# Nanobody edits against an acyl carrier protein

Target, acyl carrier protein from Pseudomonadota: MKAEQSEVVKIIHDANTQIDFDKLSPEIYLRDIGADSLDMMTILLGLQDKYGIEIPDEAVEKLNSVAAICDFINNT

Starting nanobody, numbered sequentially along the chain: QVQLQESGGGLVQAGGSLRLSCAASGNTSSYLTRGWYRQAPGKEREFVAGILSPIETYYADSVKGRFTISRDNAKNTVYLQMNSLKPEDTAVYYCAVSTEVSIYRPEDVDYWGQGTQVTVSS

Co-folded model of the target and the binder:
């Protein structure tokens, strides 16, 4: 399974329009640029739907940036 | 509403360089992609370069290696550095912004600038 960073950015964009996308980089923590807990939950649901995966609870806290999300999906 | 203002166009000899600027005003925080299109006389508007900042930059094949897109977030401005210019680069250059992750198709562009003329003489 291959997740592209641009695909993940689109999922993040569709989940939370309050994020400042001018500050987004692959390594930045999404919570540092405007994501709250509801936004993160919405992003997680979008990832599961897009990639057809289930994200275990202990992995959720690791899905904190575009790069981390891509790494998780690509190693599952 | 977003407004885009291009600058930096002009007349240049073949092999020369120009740097275009696109200053944005208004609330741009929800836009993902910025870039450049161009339109030569009698031709359709065609994609030149895009930046999904800072994830990636991408270019039309005809300009790859000669043009570089970049941005300055403090000035809310996107640049197109055009080197090794050829007469076939002559066109009106338009700035573009989009809520999509790419602007390969003009229908994905949400706002256009007014355009700046680039003329490359042989």
């Amino acid at each position: 399974m291959k997740a592209e960073q641009s695909e993940v950015v689109k999922i993040i964009h569709d989940a939370n329009t309050q994020i400042d996308f001018d500050k987004l980089s692959p390594e930045i923590y999404l919570r540092d640029i405007g994501a709250d807990s509801l936004d993160m939950m919405t992003i997680l649901l979008g990832l599961q739907d897009k990639y057809g995966i289930e994200i275990p609870d202990e992995a959720v806290e690791k899905l904190n940036s575009v790069a981390a999300i891509c790494d998780f999906i690509n190693n599952t | 509403q977003v407004q885009l203002q291009e600058s930096g166009g002009g007349l240049v000899q073949a092999g020369g360089s120009l740097r275009l600027s696109c200053a944005a005003s208004g609330n741009t925080s929800s836009y993902l992609t910025r870039g450049w299109y161009r339109q030569a006389p009698g031709k359709e508007r065609e994609f030149v370069a895009g930046i999904l900042s800072p994830i990636e930059t991408y270019y039309a094949d005809s300009v790859k290696g000669r043009f570089t897109i970049s941005r300055d977030n403090a000035k809310n401005t996107v640049y197109l550095q055009m080197n090794s210019l050829k007469p076939e680069d002559t066109a009106v250059y338009y700035c573009a912004v989009s809520t999509e992750v790419s602007i390969y198709r003009p229908e994905d562009v949400d706002y256009w600038g007014q355009g700046t003329q680039v003329t490359v003489s042989s």

All structures and binding outcomes here were computed, not measured.

## The binder's CDR2 tip and neighboring loops

The first design changed proline 54 to glycine in CDR2 and glutamate 100 to alanine in CDR3. Its predicted binding was far better than the starting nanobody's. Pro54 had packed against the target's Leu24 and Ser25, whereas Gly54 formed a backbone-to-backbone hydrogen bond with Leu24, perhaps because glycine has the amide hydrogen that proline lacks. The binder's Ser53 and Ile55 also gained contact with Leu24, and Ser53 bonded to the target's Phe21 backbone. Ala100 gave up a salt bridge to the target's Lys10. Both edits entered the baseline, the best design so far.

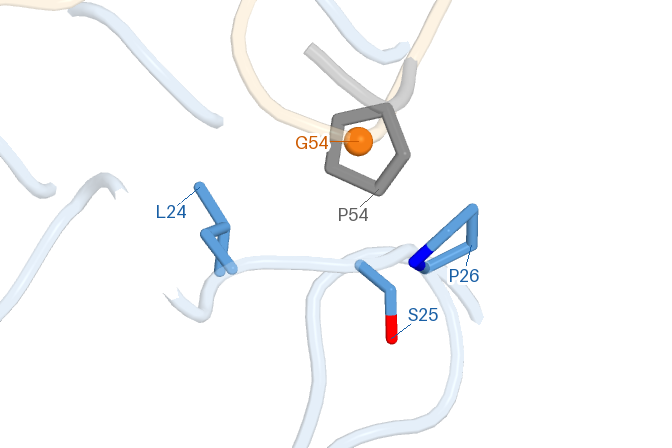
Proline 54 to glycine beside target Leu24, Ser25 and Pro26, with the old side chain gray, the new orange and target residues blue. Dashes in these pictures mark polar contacts in a single prediction; the text goes by what most predictions agree on, which may be fewer bonds.

With threonine 28 to valine in CDR1 and glycine 54 to valine, predicted affinity turned out far lower than the baseline's. No reliable pose emerged. Valine lacks the hydroxyl with which Thr28 could bond to the target's Asp22, and its branching may have strained the loop at 54.

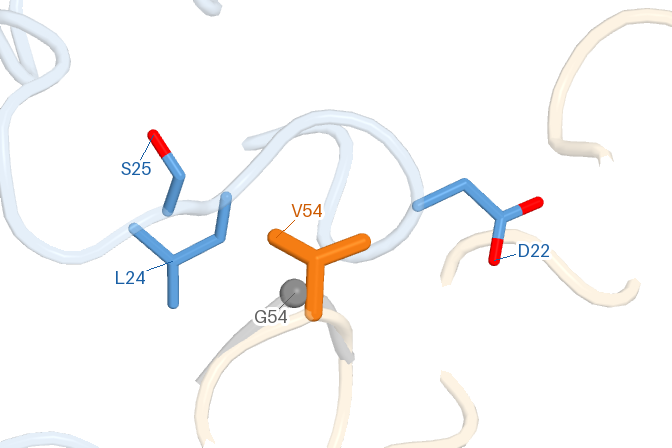
Glycine 54 to valine near target Asp22, Leu24 and Ser25.

Had serine 30 to leucine and isoleucine 55 to valine been adopted, the target would have been held far more weakly, by prediction. The complex could not be modelled convincingly. Ser30 had bonded through its backbone to the target's His13, while Ile55 had rested against Gln5, Val9 and Leu24 through Pro26. A shorter valine might have underfilled that patch, though leucine could also have been responsible.

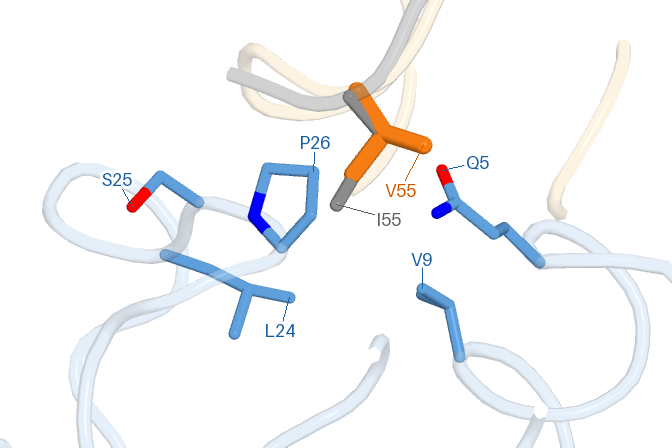
Isoleucine 55 to valine among target Gln5, Val9, Leu24, Ser25 and Pro26.

## The binder's CDR1 against the target's Phe21 and Asp22

The design with leucine 32 to arginine and threonine 99 to aspartate was a far worse predicted binder than the baseline. Its placement was uncertain. Leu32 had sat against the target's Val9, His13 and Phe21, a largely nonpolar surface that probably suited a charge poorly. Thr99, in CDR3, had only grazed His13.

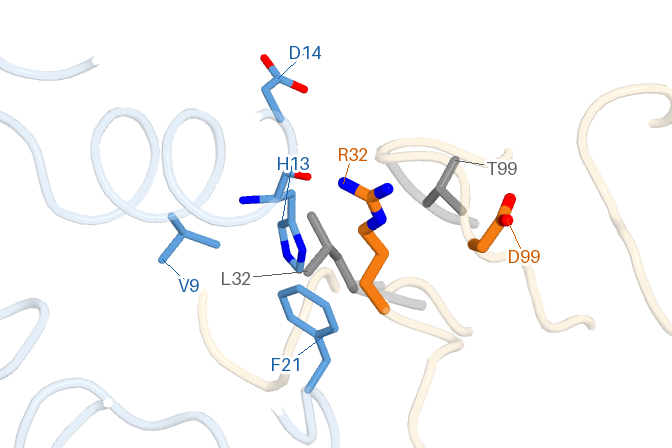
Leucine 32 to arginine and threonine 99 to aspartate near target Val9, His13, Asp14 and Phe21.

The binder bearing arginine 34 to tyrosine and threonine 99 to glutamine underperformed the baseline in the predictions. Arg34's salt bridge to the target's Asp22 gave way to a faint touch from tyrosine, and Gly54 lost its backbone bond to the target's Leu24. Gln99 skimmed the target's His13 as threonine had, making the lost charge pair the likelier cause.

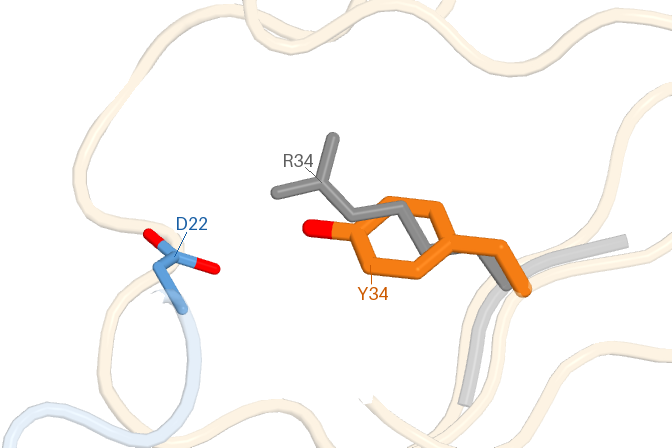
Arginine 34 to tyrosine beside target Asp22.

After leucine 32 to isoleucine and arginine 34 to lysine, modelled binding was far worse than the baseline's. Ile32 kept the target's His13 and Phe21 but lost Val9, and Lys34 hardly reached Asp22. The binder's Thr28 and Ser29 lost their hold on the target's Asp20, Phe21 and Asp22, although Arg71 and Val101 gained contacts. Even with hydrophobicity and charge preserved, shape and reach apparently mattered.

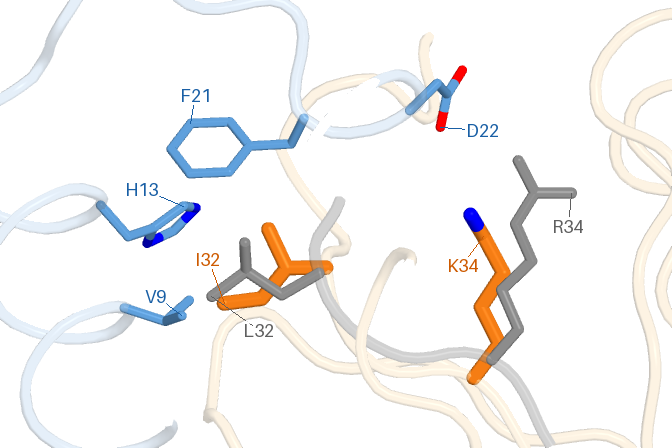
Leucine 32 to isoleucine and arginine 34 to lysine with target Val9, His13, Phe21 and Asp22.

## The binder's CDR2 and the target's Ser6 to Pro26 surface

Following serine 29 to lysine and serine 53 to phenylalanine, computed affinity was far lower, with no dependable pose. Both serines had hydrogen-bonded to the target's Phe21 backbone, with Ser29 also lying against Asp20 and Ser53 against Leu24. Such a close approach may have left little room for larger side chains.

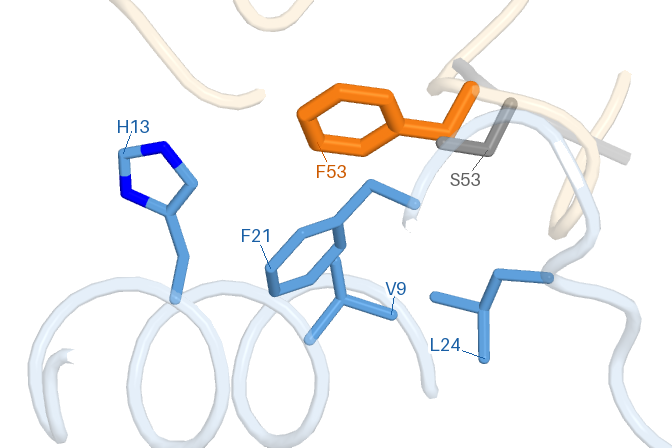
Serine 53 to phenylalanine near target Val9, His13, Phe21 and Leu24.

With isoleucine 55 to histidine and valine 101 to threonine, the target was expected to be held far more weakly. The binder found no convincing position. Both edits put polar groups where hydrocarbon had packed: Ile55 on the patch around the target's Leu24 and Pro26, and Val101 on its Lys10. Either could have loosened the fit.

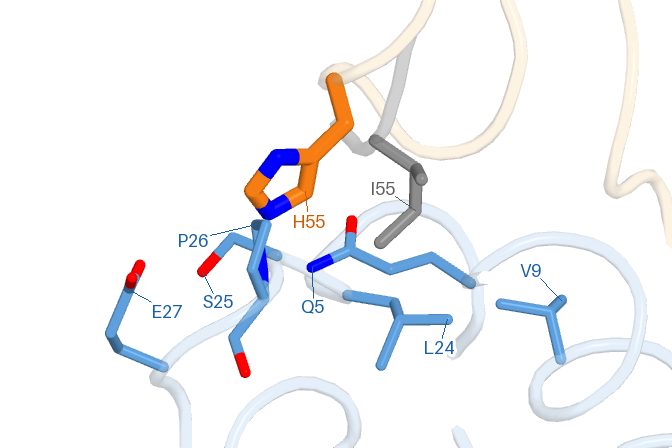
Isoleucine 55 to histidine, overlaid on the earlier pose, near target Gln5, Val9 and Leu24 through Glu27.

Leucine 52 to serine with threonine 99 to histidine made a far worse predicted binder than the baseline. Again the pose was unreliable. Serine removed much of the side chain that had leaned on the target's Ser6, while histidine added a ring at the margin near its His13. Their effects could not be separated.

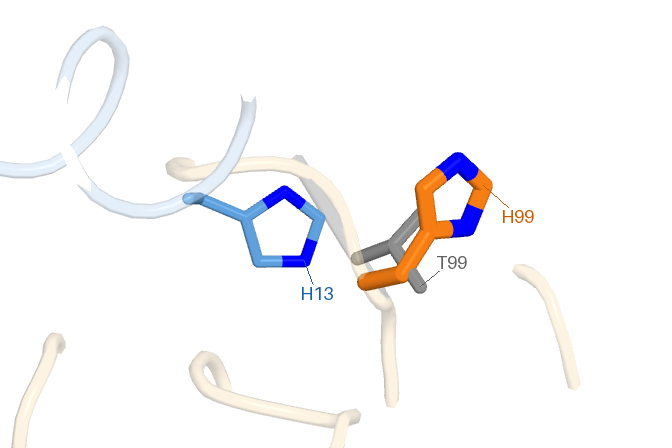
Threonine 99 to histidine, overlaid on the earlier pose, beside target His13.

## The target's loop backbone and the edges of the site

The binder bearing serine 30 to glycine and glycine 54 to asparagine outperformed the baseline in the modelling. Gly30 kept the backbone bond to the target's His13. Asn54 retained its backbone bond with the target's Leu24, added side-chain hydrogen bonds to the Asp22 and Leu24 backbone, and packed on Leu24 and Ser25. Its amide seemed well suited to that exposed main chain, though the edit was not tested alone. This became the baseline.

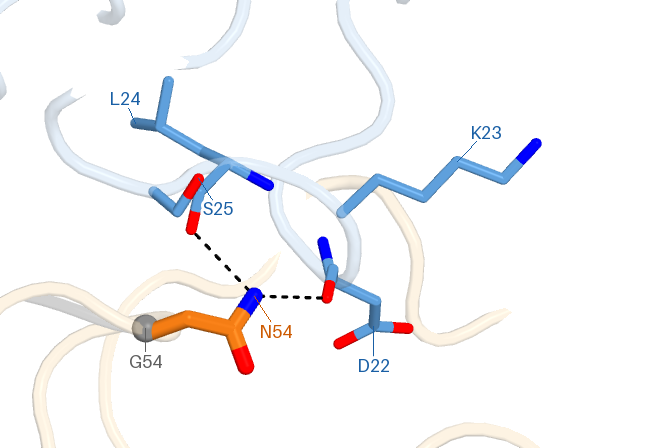
Glycine 54 to asparagine alongside target Asp22, Lys23, Leu24 and Ser25.

After glycine 30 to arginine and alanine 100 to glutamate, predicted binding was better than that of the baseline. Arg30 preserved the bond to the target's His13, and its long side chain reached the backbone of Thr17. Glu100 made no stable contact and did not recover its original salt bridge, so arginine offered the more visible explanation. Both edits were carried forward.

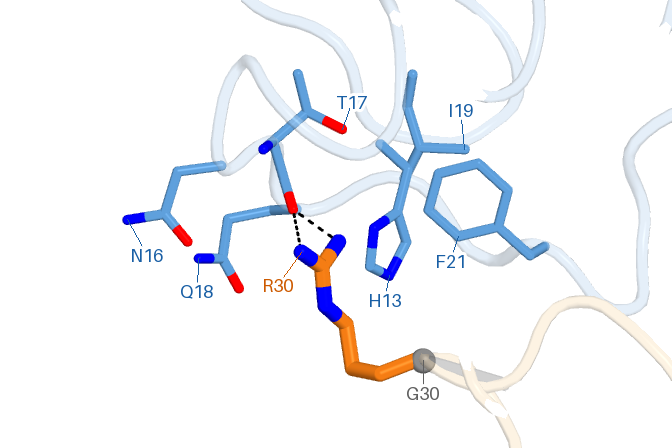
Glycine 30 to arginine near target His13, Asn16 through Ile19, and Phe21.

With leucine 52 to tyrosine and threonine 99 to tyrosine, computed affinity turned out far lower. No trustworthy complex resulted. Leu52 had by then packed on the target's Ser6 and Val9, where a ring may have fitted badly. Since serine had also fared poorly, medium size and nonpolar character might have mattered, but position 99 changed both times.

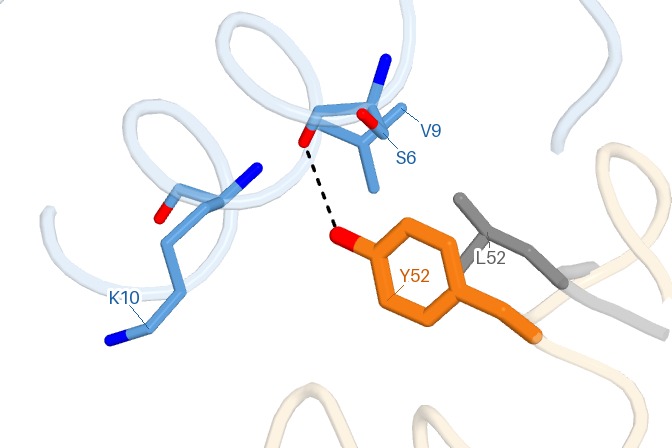
Leucine 52 to tyrosine near target Ser6, Val9 and Lys10.

Had arginine 30 to glycine and glutamate 100 to arginine been adopted, the predicted hold on the target would have been weaker. Gly30 kept the bond to the target's His13 but lost the one to Thr17, while neither residue at 100 made lasting contact. That supported a role for Arg30, without excluding an effect of the charge reversal.

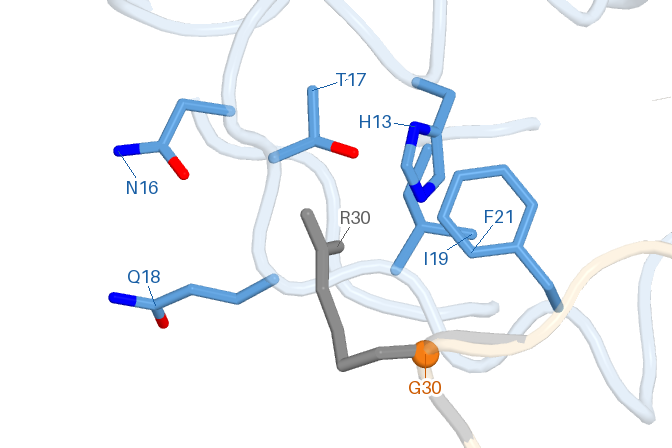
Arginine 30 to glycine near target His13, Asn16 through Ile19, and Phe21.

## Polar contacts around the target's Ser6, Phe21 and Asp22

The design with arginine 34 to glutamine and glutamate 56 to glutamine was a far worse predicted binder than the baseline. Neutral, shorter Gln34 lost the salt bridge to the target's Asp22 and found no steady replacement. Gln56, in CDR2, brushed the target's Ser6 just as glutamate had, which pointed toward position 34.

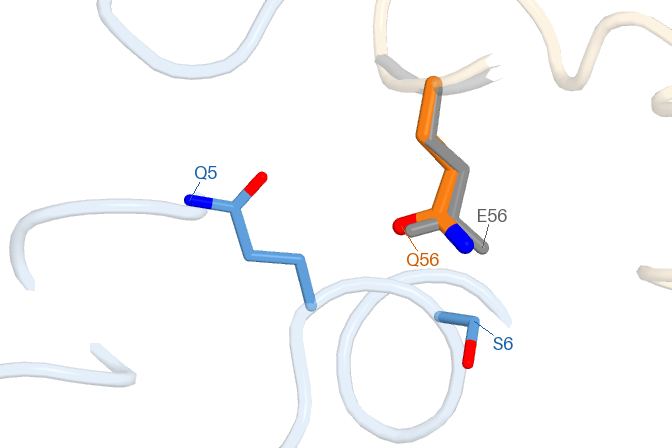
Glutamate 56 to glutamine beside target Gln5 and Ser6.

The binder bearing serine 53 to phenylalanine and glutamate 56 to asparagine fell far short of the baseline in predicted binding. Phe53 packed on the target's Val9 and Phe21 but gave up serine's hydrogen bond and its Leu24 contact, while Asn56 lost touch with Ser6. The binder's Thr28 and Ser29 let go of the target's Asp20 to Asp22 stretch. New contacts from the binder's Ser29, Leu32 and Asn73 suggested that the ring had shifted it into a poorer fit.

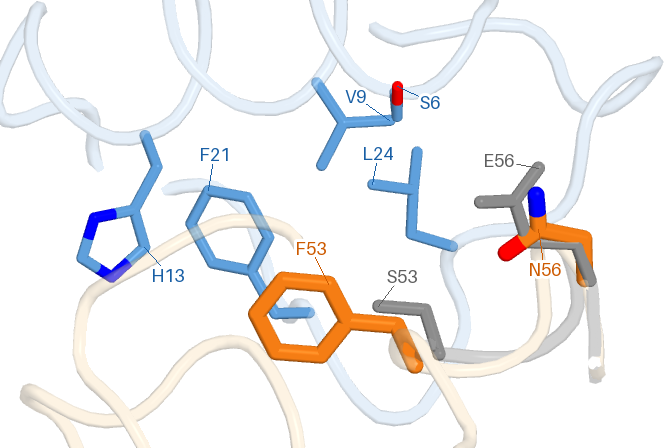
Serine 53 to phenylalanine and glutamate 56 to asparagine with target Ser6, Val9, His13, Phe21 and Leu24.

After serine 53 to aspartate and isoleucine 55 to leucine, modelled binding was far worse than the baseline's. The pose could not be established. Aspartate normally cannot donate a hydrogen bond as serine can, and it brought a charge toward the target's Phe21 and Leu24. Leucine's different branching may also have disturbed the packing on the target's Gln5, Leu24 through Pro26, and Val66.

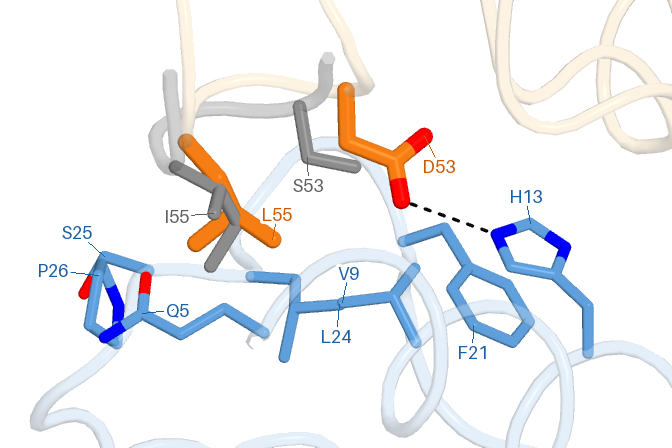
Serine 53 to aspartate and isoleucine 55 to leucine near target Gln5, Val9, His13, Phe21 and Leu24 through Pro26.

## The whole interface

The best design differed from the start by serine 30 to arginine and proline 54 to asparagine, with Glu100 restored. It had a confidently modelled interface and far better predicted binding than the start.

Final sequence: QVQLQESGGGLVQAGGSLRLSCAASGNTSRYLTRGWYRQAPGKEREFVAGILSNIETYYADSVKGRFTISRDNAKNTVYLQMNSLKPEDTAVYYCAVSTEVSIYRPEDVDYWGQGTQVTVSS

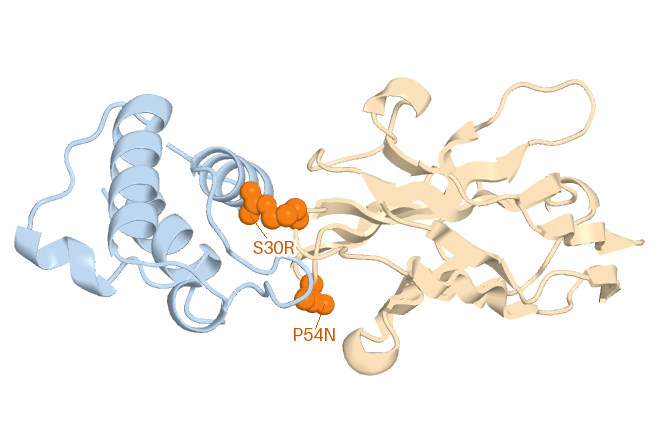
The final complex, with the target pale blue, the binder pale orange and side chains differing from the start as orange spheres.

The predictions favored a binder that hydrogen-bonded to the target's loop backbone: Asn54 to Asp22 and Leu24, small serines at 29 and 53 to Phe21, and Arg30 to Thr17. They also favored surrounding the target's Asp22 with salt bridges from Arg34 and framework Arg71, plus hydrogen bonds from Thr28 and Asn73. Packing came from the binder's aliphatic Leu32, Leu52, Ile55 and Val101, while Glu100 needed no steady contact.

Since edits always came in pairs, individual assignments remained inferences. Still, the predictions argued against replacing Arg34, even with lysine, putting bulk or charge at 53, using proline or valine at 54, or changing the shape or polarity of those aliphatic side chains.